Engineer: The target is a DUF1805 domain-containing protein from a Lentisphaerota bacterium: MEIITVGGKQFTSYRIPFSGCNLLFISGETGALGCGYFSLEAANKFGHALAIVSGVNSFHDMMSAEVKACSEKAVEMGVTVGMSGAEALLKMN

The starting binder is a nanobody, numbered sequentially along its chain: EVQLVESGGGLVQAGESLRLSCAASGSISNIVSMGWYRQPPGKQREGVAAIFRDVGEIYAESVKGRFAISKANAKNTVYLQMNSLRPEDTAVYYCKVLLFGTEYWGQGTQVTVSS

A model of the two together, with the target as the first chain:
């Protein structure tokens, strides 16, 4: 668990080692940015704001990567496919 | 199609400064982010700094307070000002530009910091 700062705001970041790779997740108060291992199906079922980036190996990568998909709640908060992970985090929080 | 031209690398002594620049040319619209990665000898490439369209900047913890990223909007050019350089900053530095849907990478510029 590690604290990171984006746009002057703090987020809690998680790295979970798994089968030779890392699951990466960055959590805010009301929305989160997840690596490609995370599914939007649950987020949409429970009304959670979640955006997905892929091809990432670090939290810097996650923030610099392009959102590939996002939940319905994330869309309502202003997230769009193609924006940076950093912008998506701020839009959702 | 976009081309990235990096410059400013070289050999310097510890405590000195360098300024890297990366000019993006070609048909440029909707730049999402611009930034710098580095690959130290024998290590994996790591993020150094990035500047975002509407968010500001991020920095790797190891360079905060020493490095500053900036851009010249009219020239589609990003700069990395590197102050108080240390031997551990020795690496090939790569420019990365994220244009909607596509990542572009420079060929890299060597920065070597000696004692």
């Amino acid at each position: 668990m590690e604290i990171i700062t984006v746009g002057g705001k703090q987020f809690t970041s998680y790295r979970i080692p798994f089968s030779g790779c890392n699951l990466l997740f960055i959590s805010g108060e009301t929305g989160a940015l997840g690596c490609g291992y995370f599914s939007l199906e649950a987020a949409n079922k429970f009304g959670h704001a979640l955006a997905i980036v892929s091809g990432v190996n670090s939290f810097h990568d996650m923030m610099s990567a392009e959102v590939k998909a996002c939940s319905e709640k994330a869309v309502e908060m202003g997230v769009t496919v193609g924006m940076s992970g950093a912008e998506a985090l701020l839009k959702m929080n | 199609e976009v081309q990235l031209v990096e410059s400013g690398g070289g050999l310097v002594q510890a405590g000195e400064s360098l300024r890297l620049s990366c000019a993006a040319s070609g048909s440029i619209s909707n730049i999402v982010s611009m930034g710098w990665y580095r690959q130290p000898p024998g290590k994996q490439r790591e993020g150094v700094a990035a500047i975002f369209r509407d968010v500001g900047e991020i920095y790797a913890e190891s360079v905060k307070g020493r490095f500053a990223i900036s851009k010249a909007n009219a020239k589609n050019t990003v700069y990395l000002q590197m102050n108080s350089l240390r031997p551990e900053d020795t690496a090939v530095y790569y420019c990365k530009v994220l244009l909607f849907g596509t990542e572009y990478w420079g060929q890299g510029t060597q920065v070597t910091v000696s004692s």

Analyst: Every structure and binding outcome here is a computed prediction, not a measurement.

Engineer: Say we put Phe52Tyr into the binder's CDR2. Is the prediction a gain, a loss, or no real change in binding?

Analyst: A large loss. Phe52 rests against the target's Met63, Ser64, Ser84 and Ala86, while the tyrosine candidate has no reliable docked structure. The added hydroxyl may find neither room nor a hydrogen-bond partner there. We keep Phe52.

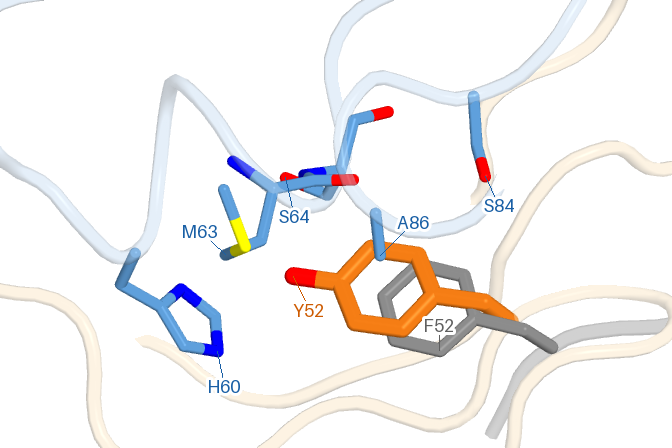
Phe52Tyr near the target's Met63, Ser64, Ser84 and Ala86, with the old side chain gray, the new one orange and target residues blue. The close-ups each come from a single predicted structure, whose polar contacts are dashed; only those that persist from model to model count as bonds in the text.

Engineer: True or false: Val55Phe, also in CDR2, is predicted to outperform the parent sequence, our best design so far.

Analyst: False, it would underperform. Valine and phenylalanine both lie against the target's Ala86, Glu87 and Leu90. The ring reaches no new partner, and this helical surface probably suits a compact side chain better. Val55 stays.

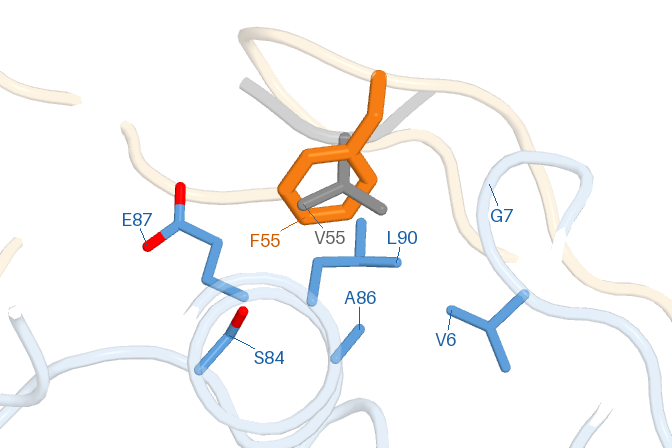
Val55Phe with the target's Ala86, Glu87 and Leu90.

Engineer: Is predicted binding preserved with Asp54Ser?

Analyst: Yes, essentially preserved. Asp54 in CDR2 has no consistent contact, and serine only grazes the target's Glu87. Removing a negative charge near a glutamate could help, but the backbone hydrogen bond from the binder's Gly101 to the target's Glu66 also disappears. With no net benefit, Asp54 remains.

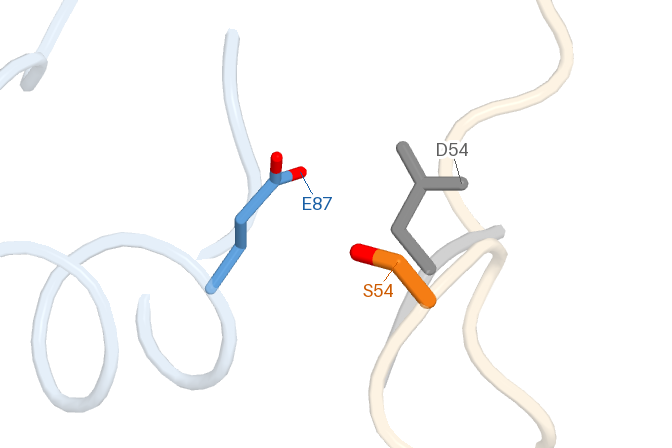
Asp54Ser with the target's Glu87.

Engineer: Suppose we make Thr102Leu in CDR3. Does predicted binding rise, fall or hold?

Analyst: It holds. Either side chain only brushes the target's Glu66, so the extra hydrophobic surface seems to have nothing to bury against. The mutation is not adopted.

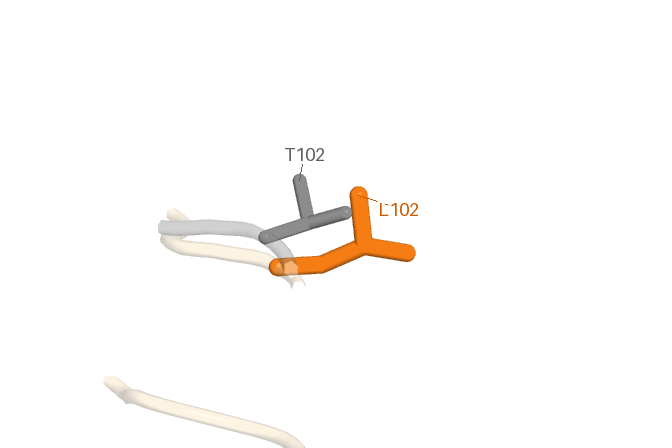
Thr102Leu, with no target residue close enough to be drawn.

Engineer: True or false: the Ile58Arg candidate would beat the parent sequence in the predictions.

Analyst: False, it would fall far short. Ile58 in CDR2 sits against the target's His60 and Met63, and with arginine the binder cannot be placed with confidence. A long, charged side chain is probably a poor substitute in that largely nonpolar contact. We keep isoleucine.

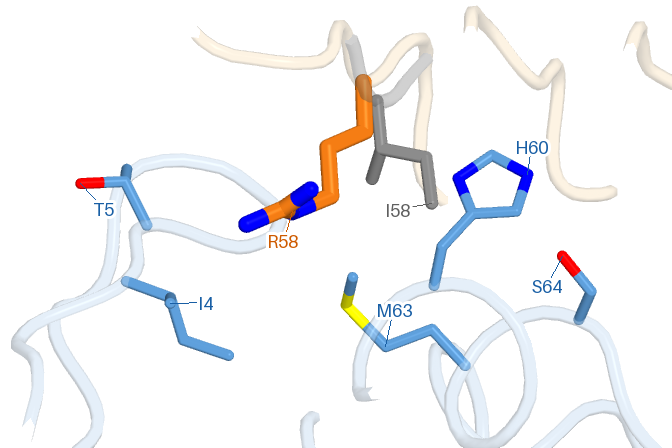
Ile58Arg near the target's His60, Met63 and Ser64.

Engineer: Does modelled binding survive Ser33Phe in CDR1?

Analyst: No, it is greatly reduced. Ser33 makes only glancing contact with the target's Ser64, and phenylalanine leaves the binding arrangement uncertain. A light contact need not mean spare room, and the ring may simply be too large. Ser33 stays.

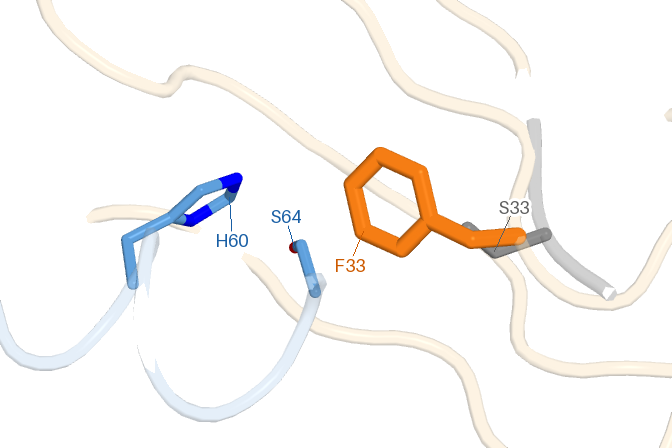
Ser33Phe laid onto the parent sequence's pose, with the target's His60 and Ser64.

Engineer: Say we introduce Leu98His in CDR3. Predicted gain, loss, or no real change?

Analyst: A gain. Leucine merely leans on the target's Glu66, whereas histidine hydrogen-bonds to it and rests against Ala65. A polar ring plausibly suits that acidic neighbor better than a hydrocarbon does.

CDR1 also engages more closely. The binder's Val32 reaches Glu66, and its Ser33 now fits against the target's Ser64 and hydrogen-bonds to that residue's backbone. This candidate becomes the parent sequence.

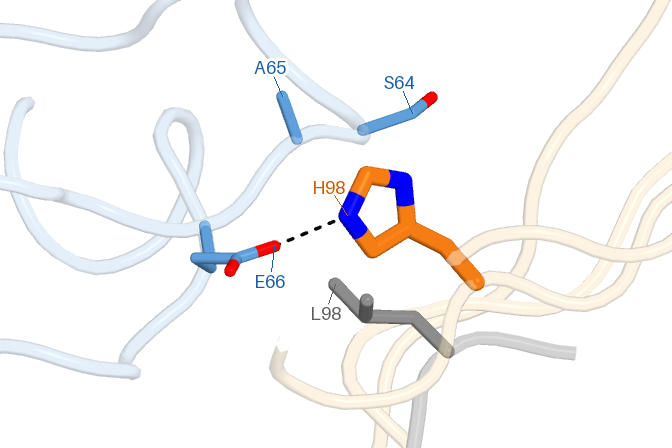
Leu98His with the target's Ser64, Ala65 and Glu66.

Engineer: True or false: adding Phe100Tyr in CDR3 would improve predicted binding.

Analyst: False, the two would tie. In this parent sequence, Phe100 lies against the target's Glu66, Val81 and Gly82, and tyrosine does the same. Its hydroxyl is tolerated but picks up no hydrogen bond, so we retain phenylalanine.

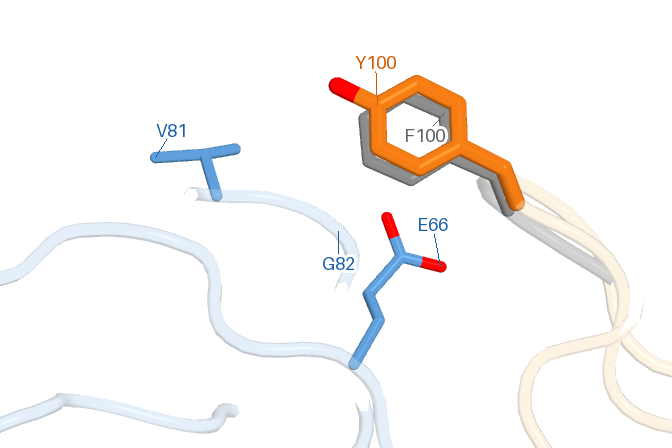
Phe100Tyr with the target's Glu66, Val81 and Gly82.

Engineer: With His98 in place, is binding expected to be preserved by Phe52Tyr?

Analyst: No, it again drops sharply. Phenylalanine still contacts the target's Met63, Ser64, Ser84 and Ala86, and tyrosine still yields no dependable complex. The change in CDR3 does not appear to make the hydroxyl any more welcome, and Phe52 remains.

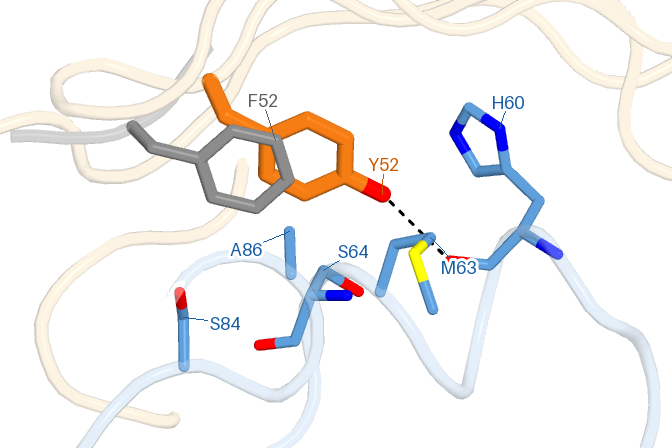
Phe52Tyr in the His98 binder, near the target's Met63, Ser64, Ser84 and Ala86.

Engineer: What about Ile58Val: a computed gain, a loss, or little change?

Analyst: A large loss. Isoleucine spans the target's His60 and Met63, while the valine candidate has no trustworthy pose. Valine is just one carbon smaller, so reach may matter here, though the contacts alone don't explain so steep a fall. Ile58 stays.

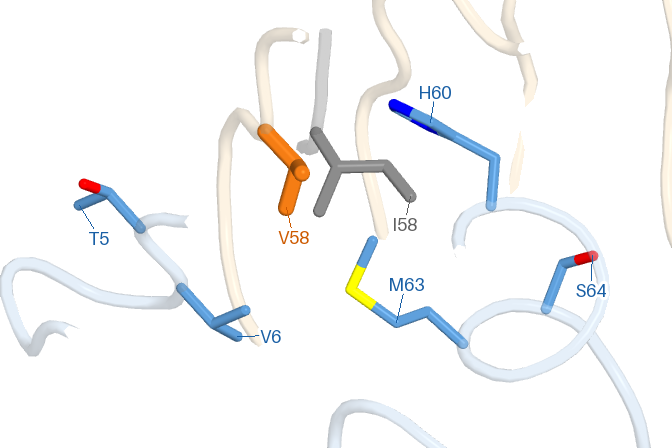
Ile58Val near the target's His60, Met63 and Ser64.

Engineer: True or false: Phe52Gln is predicted to bind better than the parent sequence.

Analyst: False, it would do far worse. The phenyl ring's fit against the target's Met63, Ser64, Ser84 and Ala86 gives way to an uncertain pose. Burying an amide costs it its hydrogen bonds to water, and this site may offer no replacements. We discard the mutation.

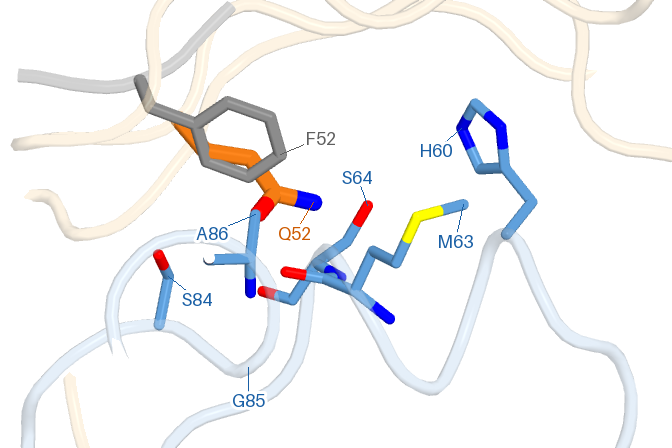
Phe52Gln laid onto the parent sequence's pose, with the target's Met63, Ser64, Ser84 and Ala86.

Engineer: Is predicted binding maintained with Phe52Ser?

Analyst: No, it is heavily reduced, and again no convincing complex emerges. Serine is small and polar, so it probably cannot cover the patch around the target's Met63 that phenylalanine occupies. Its failure suggests that crowding is not the only hazard here. The parent sequence is unchanged.

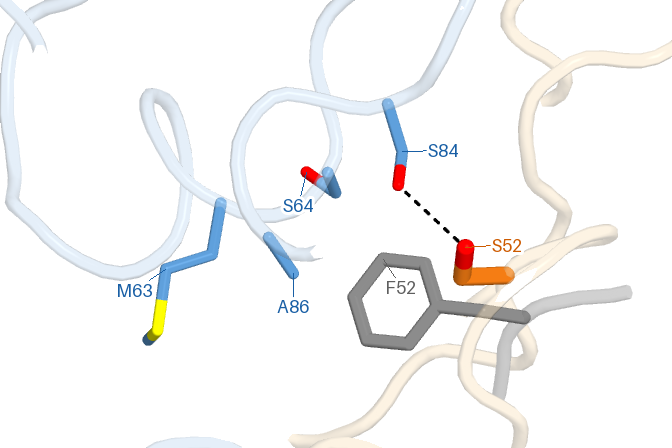
Phe52Ser near the target's Met63, Ser64, Ser84 and Ala86.

Engineer: Say we engineer in Ile58Ser. Which way does the prediction move, if at all?

Analyst: Toward weaker binding. Serine keeps isoleucine's contact with the target's Met63 but loses His60. Elsewhere, the binder's Lys64 gains a hydrogen bond to the target's Thr5, and the binder's Asp54 is no longer close to the like-charged Glu87. Neither apparently makes up for the shorter side chain, though it is unclear why serine suffers less than valine. We keep Ile58.

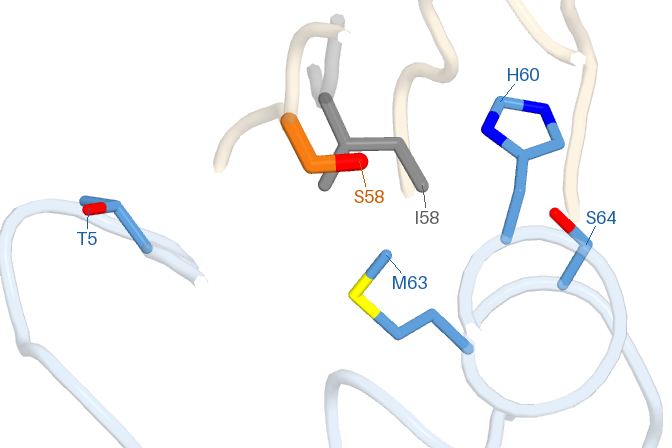
Ile58Ser with the target's Thr5, His60 and Met63.

Engineer: True or false: Phe52Leu would outperform the parent sequence in modelled binding.

Analyst: True, it would. Leucine holds on to the target's Met63 and Ser64 while giving up phenylalanine's contacts with Ser84 and Ala86, so added contact does not explain the gain. Since tyrosine, glutamine and serine all fare badly, I infer that the site favors a substantial, wholly nonpolar side chain, and that leucine fits more comfortably than a rigid ring. Leu52 joins His98 in the parent sequence.

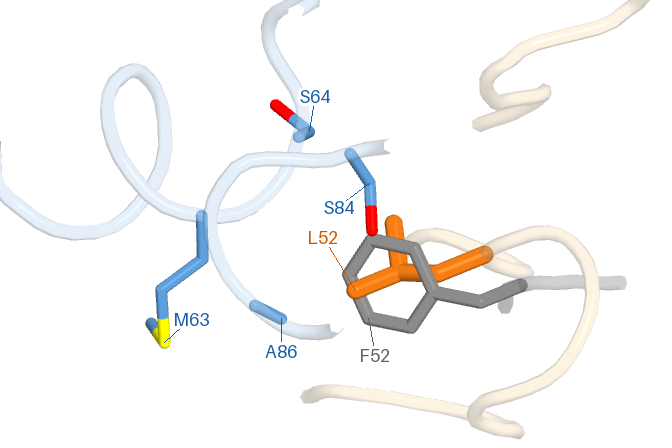
Phe52Leu with the target's Met63, Ser64, Ser84 and Ala86.

Engineer: Is binding predicted to be preserved with Phe100His?

Analyst: Preserved and improved. Phenylalanine lies against the target's Glu66, Val81 and Gly82, whereas histidine only skims Glu66. The new contacts come from its CDR3 neighbors: the backbone of Leu99 hydrogen-bonds to the target's Glu66, and that of Gly101 to the target's Lys68. The binder's His98 trades its hydrogen bond with Glu66 for a packing contact.

The smaller, more polar ring may let the loop settle where its backbone can pair with the target, which tyrosine does not achieve. His100 is carried forward.

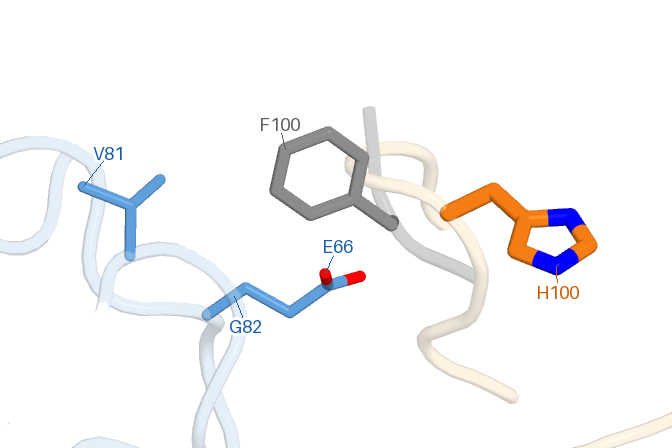
Phe100His with the target's Glu66, Val81 and Gly82.

Engineer: Suppose we add Ser33Asn. Should we expect a gain, a loss, or much the same binding?

Analyst: A large predicted loss. Asparagine keeps the hydrogen bond to the backbone of the target's Ser64 but lacks serine's snug fit against that residue. The binder's Val32 also loses the target's Glu66 and Ser84, and the framework's Tyr37 no longer rests on the target's His60. Taken with phenylalanine, this suggests that larger side chains here wedge the surfaces apart. Ser33 stays.

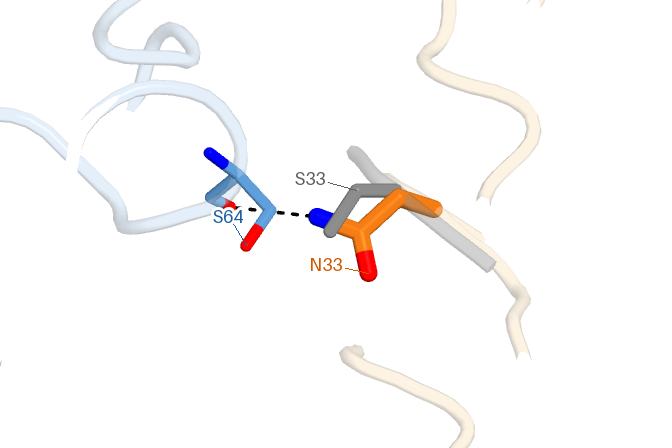
Ser33Asn with the target's Ser64.

Engineer: True or false: Gly56Ile in CDR2 is predicted to improve on the parent sequence.

Analyst: False, it would underperform badly. Glycine has no lasting contact, and isoleucine reaches the target's Glu87 and Leu90. However, the binder's Leu52 loses the target's Met63 and picks up Ser84, its Val55 loses Ala86, and its Asp54 is no longer near Glu87. Glycine can adopt backbone angles that isoleucine cannot, so the mutation may distort the loop at the cost of more valuable contacts. We keep Gly56.

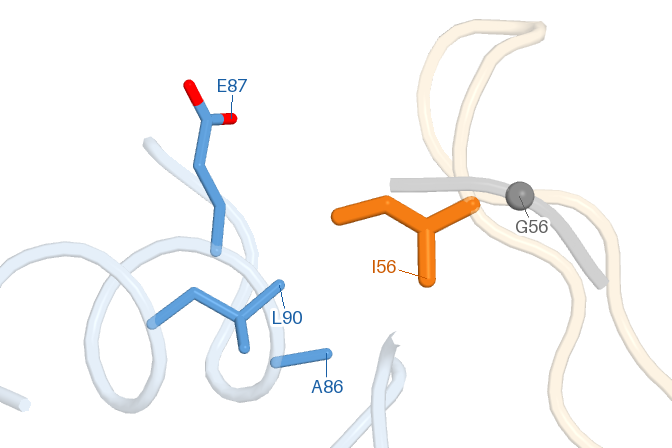
Gly56Ile with the target's Ala86, Glu87 and Leu90.

Engineer: Now that Leu52 and His100 are present, is predicted binding preserved with Ile58Val?

Analyst: No, it is reduced, though less severely than before. This time valine has a defined contact with the target's Met63, but like serine it misses His60. That supports the idea that isoleucine's reach lets it bridge both residues, and Ile58 is retained.

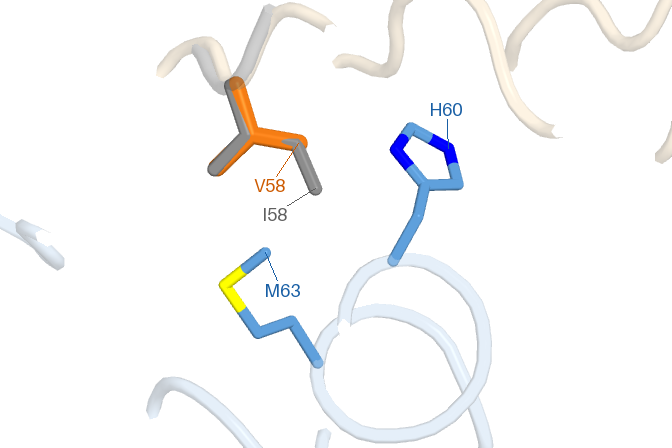
Ile58Val in the binder carrying Leu52, His98 and His100, with the target's His60 and Met63.

Engineer: Which design comes out best overall?

Analyst: The one combining Phe52Leu, Leu98His and Phe100His. It is predicted to bind far better than the starting nanobody, with a confidently modelled interface.

Its sequence is: EVQLVESGGGLVQAGESLRLSCAASGSISNIVSMGWYRQPPGKQREGVAAILRDVGEIYAESVKGRFAISKANAKNTVYLQMNSLRPEDTAVYYCKVHLHGTEYWGQGTQVTVSS

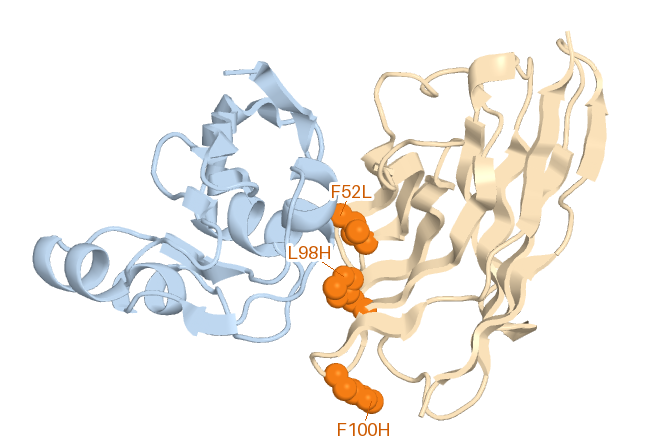
The whole final complex, with the target pale blue, the binder pale orange and the side chains that differ from the start as orange spheres.

Engineer: So what does this target want from a binder?

Analyst: The predictions favor well-fitted aliphatic side chains in CDR2. The binder's Leu52 covers the target's Met63 and Ser64, Ile58 bridges His60 and Met63, and compact Val55 meets Ala86, Glu87 and Leu90.

In CDR1, they favor a small serine at 33, bonded to the backbone of the target's Ser64, beside Val32 against the target's Glu66 and Ser84. The framework's Tyr37 rests on the target's His60 and hydrogen-bonds to Asp61, although its importance is untested.

In CDR3, they favor histidines at 98 and 100. His98 fits against the target's Ala65 and Glu66, while the backbone of Leu99 bonds to Glu66 and that of Gly101 to both Glu66 and Lys68. The mutations tried at binder positions 54 and 102 make little difference.

They disfavor polar groups at binder position 52, shorter or charged replacements at 58, extra bulk at 33 or 55, and isoleucine in place of Gly56. On this target, a new contact seems worth little if it displaces the ones around it.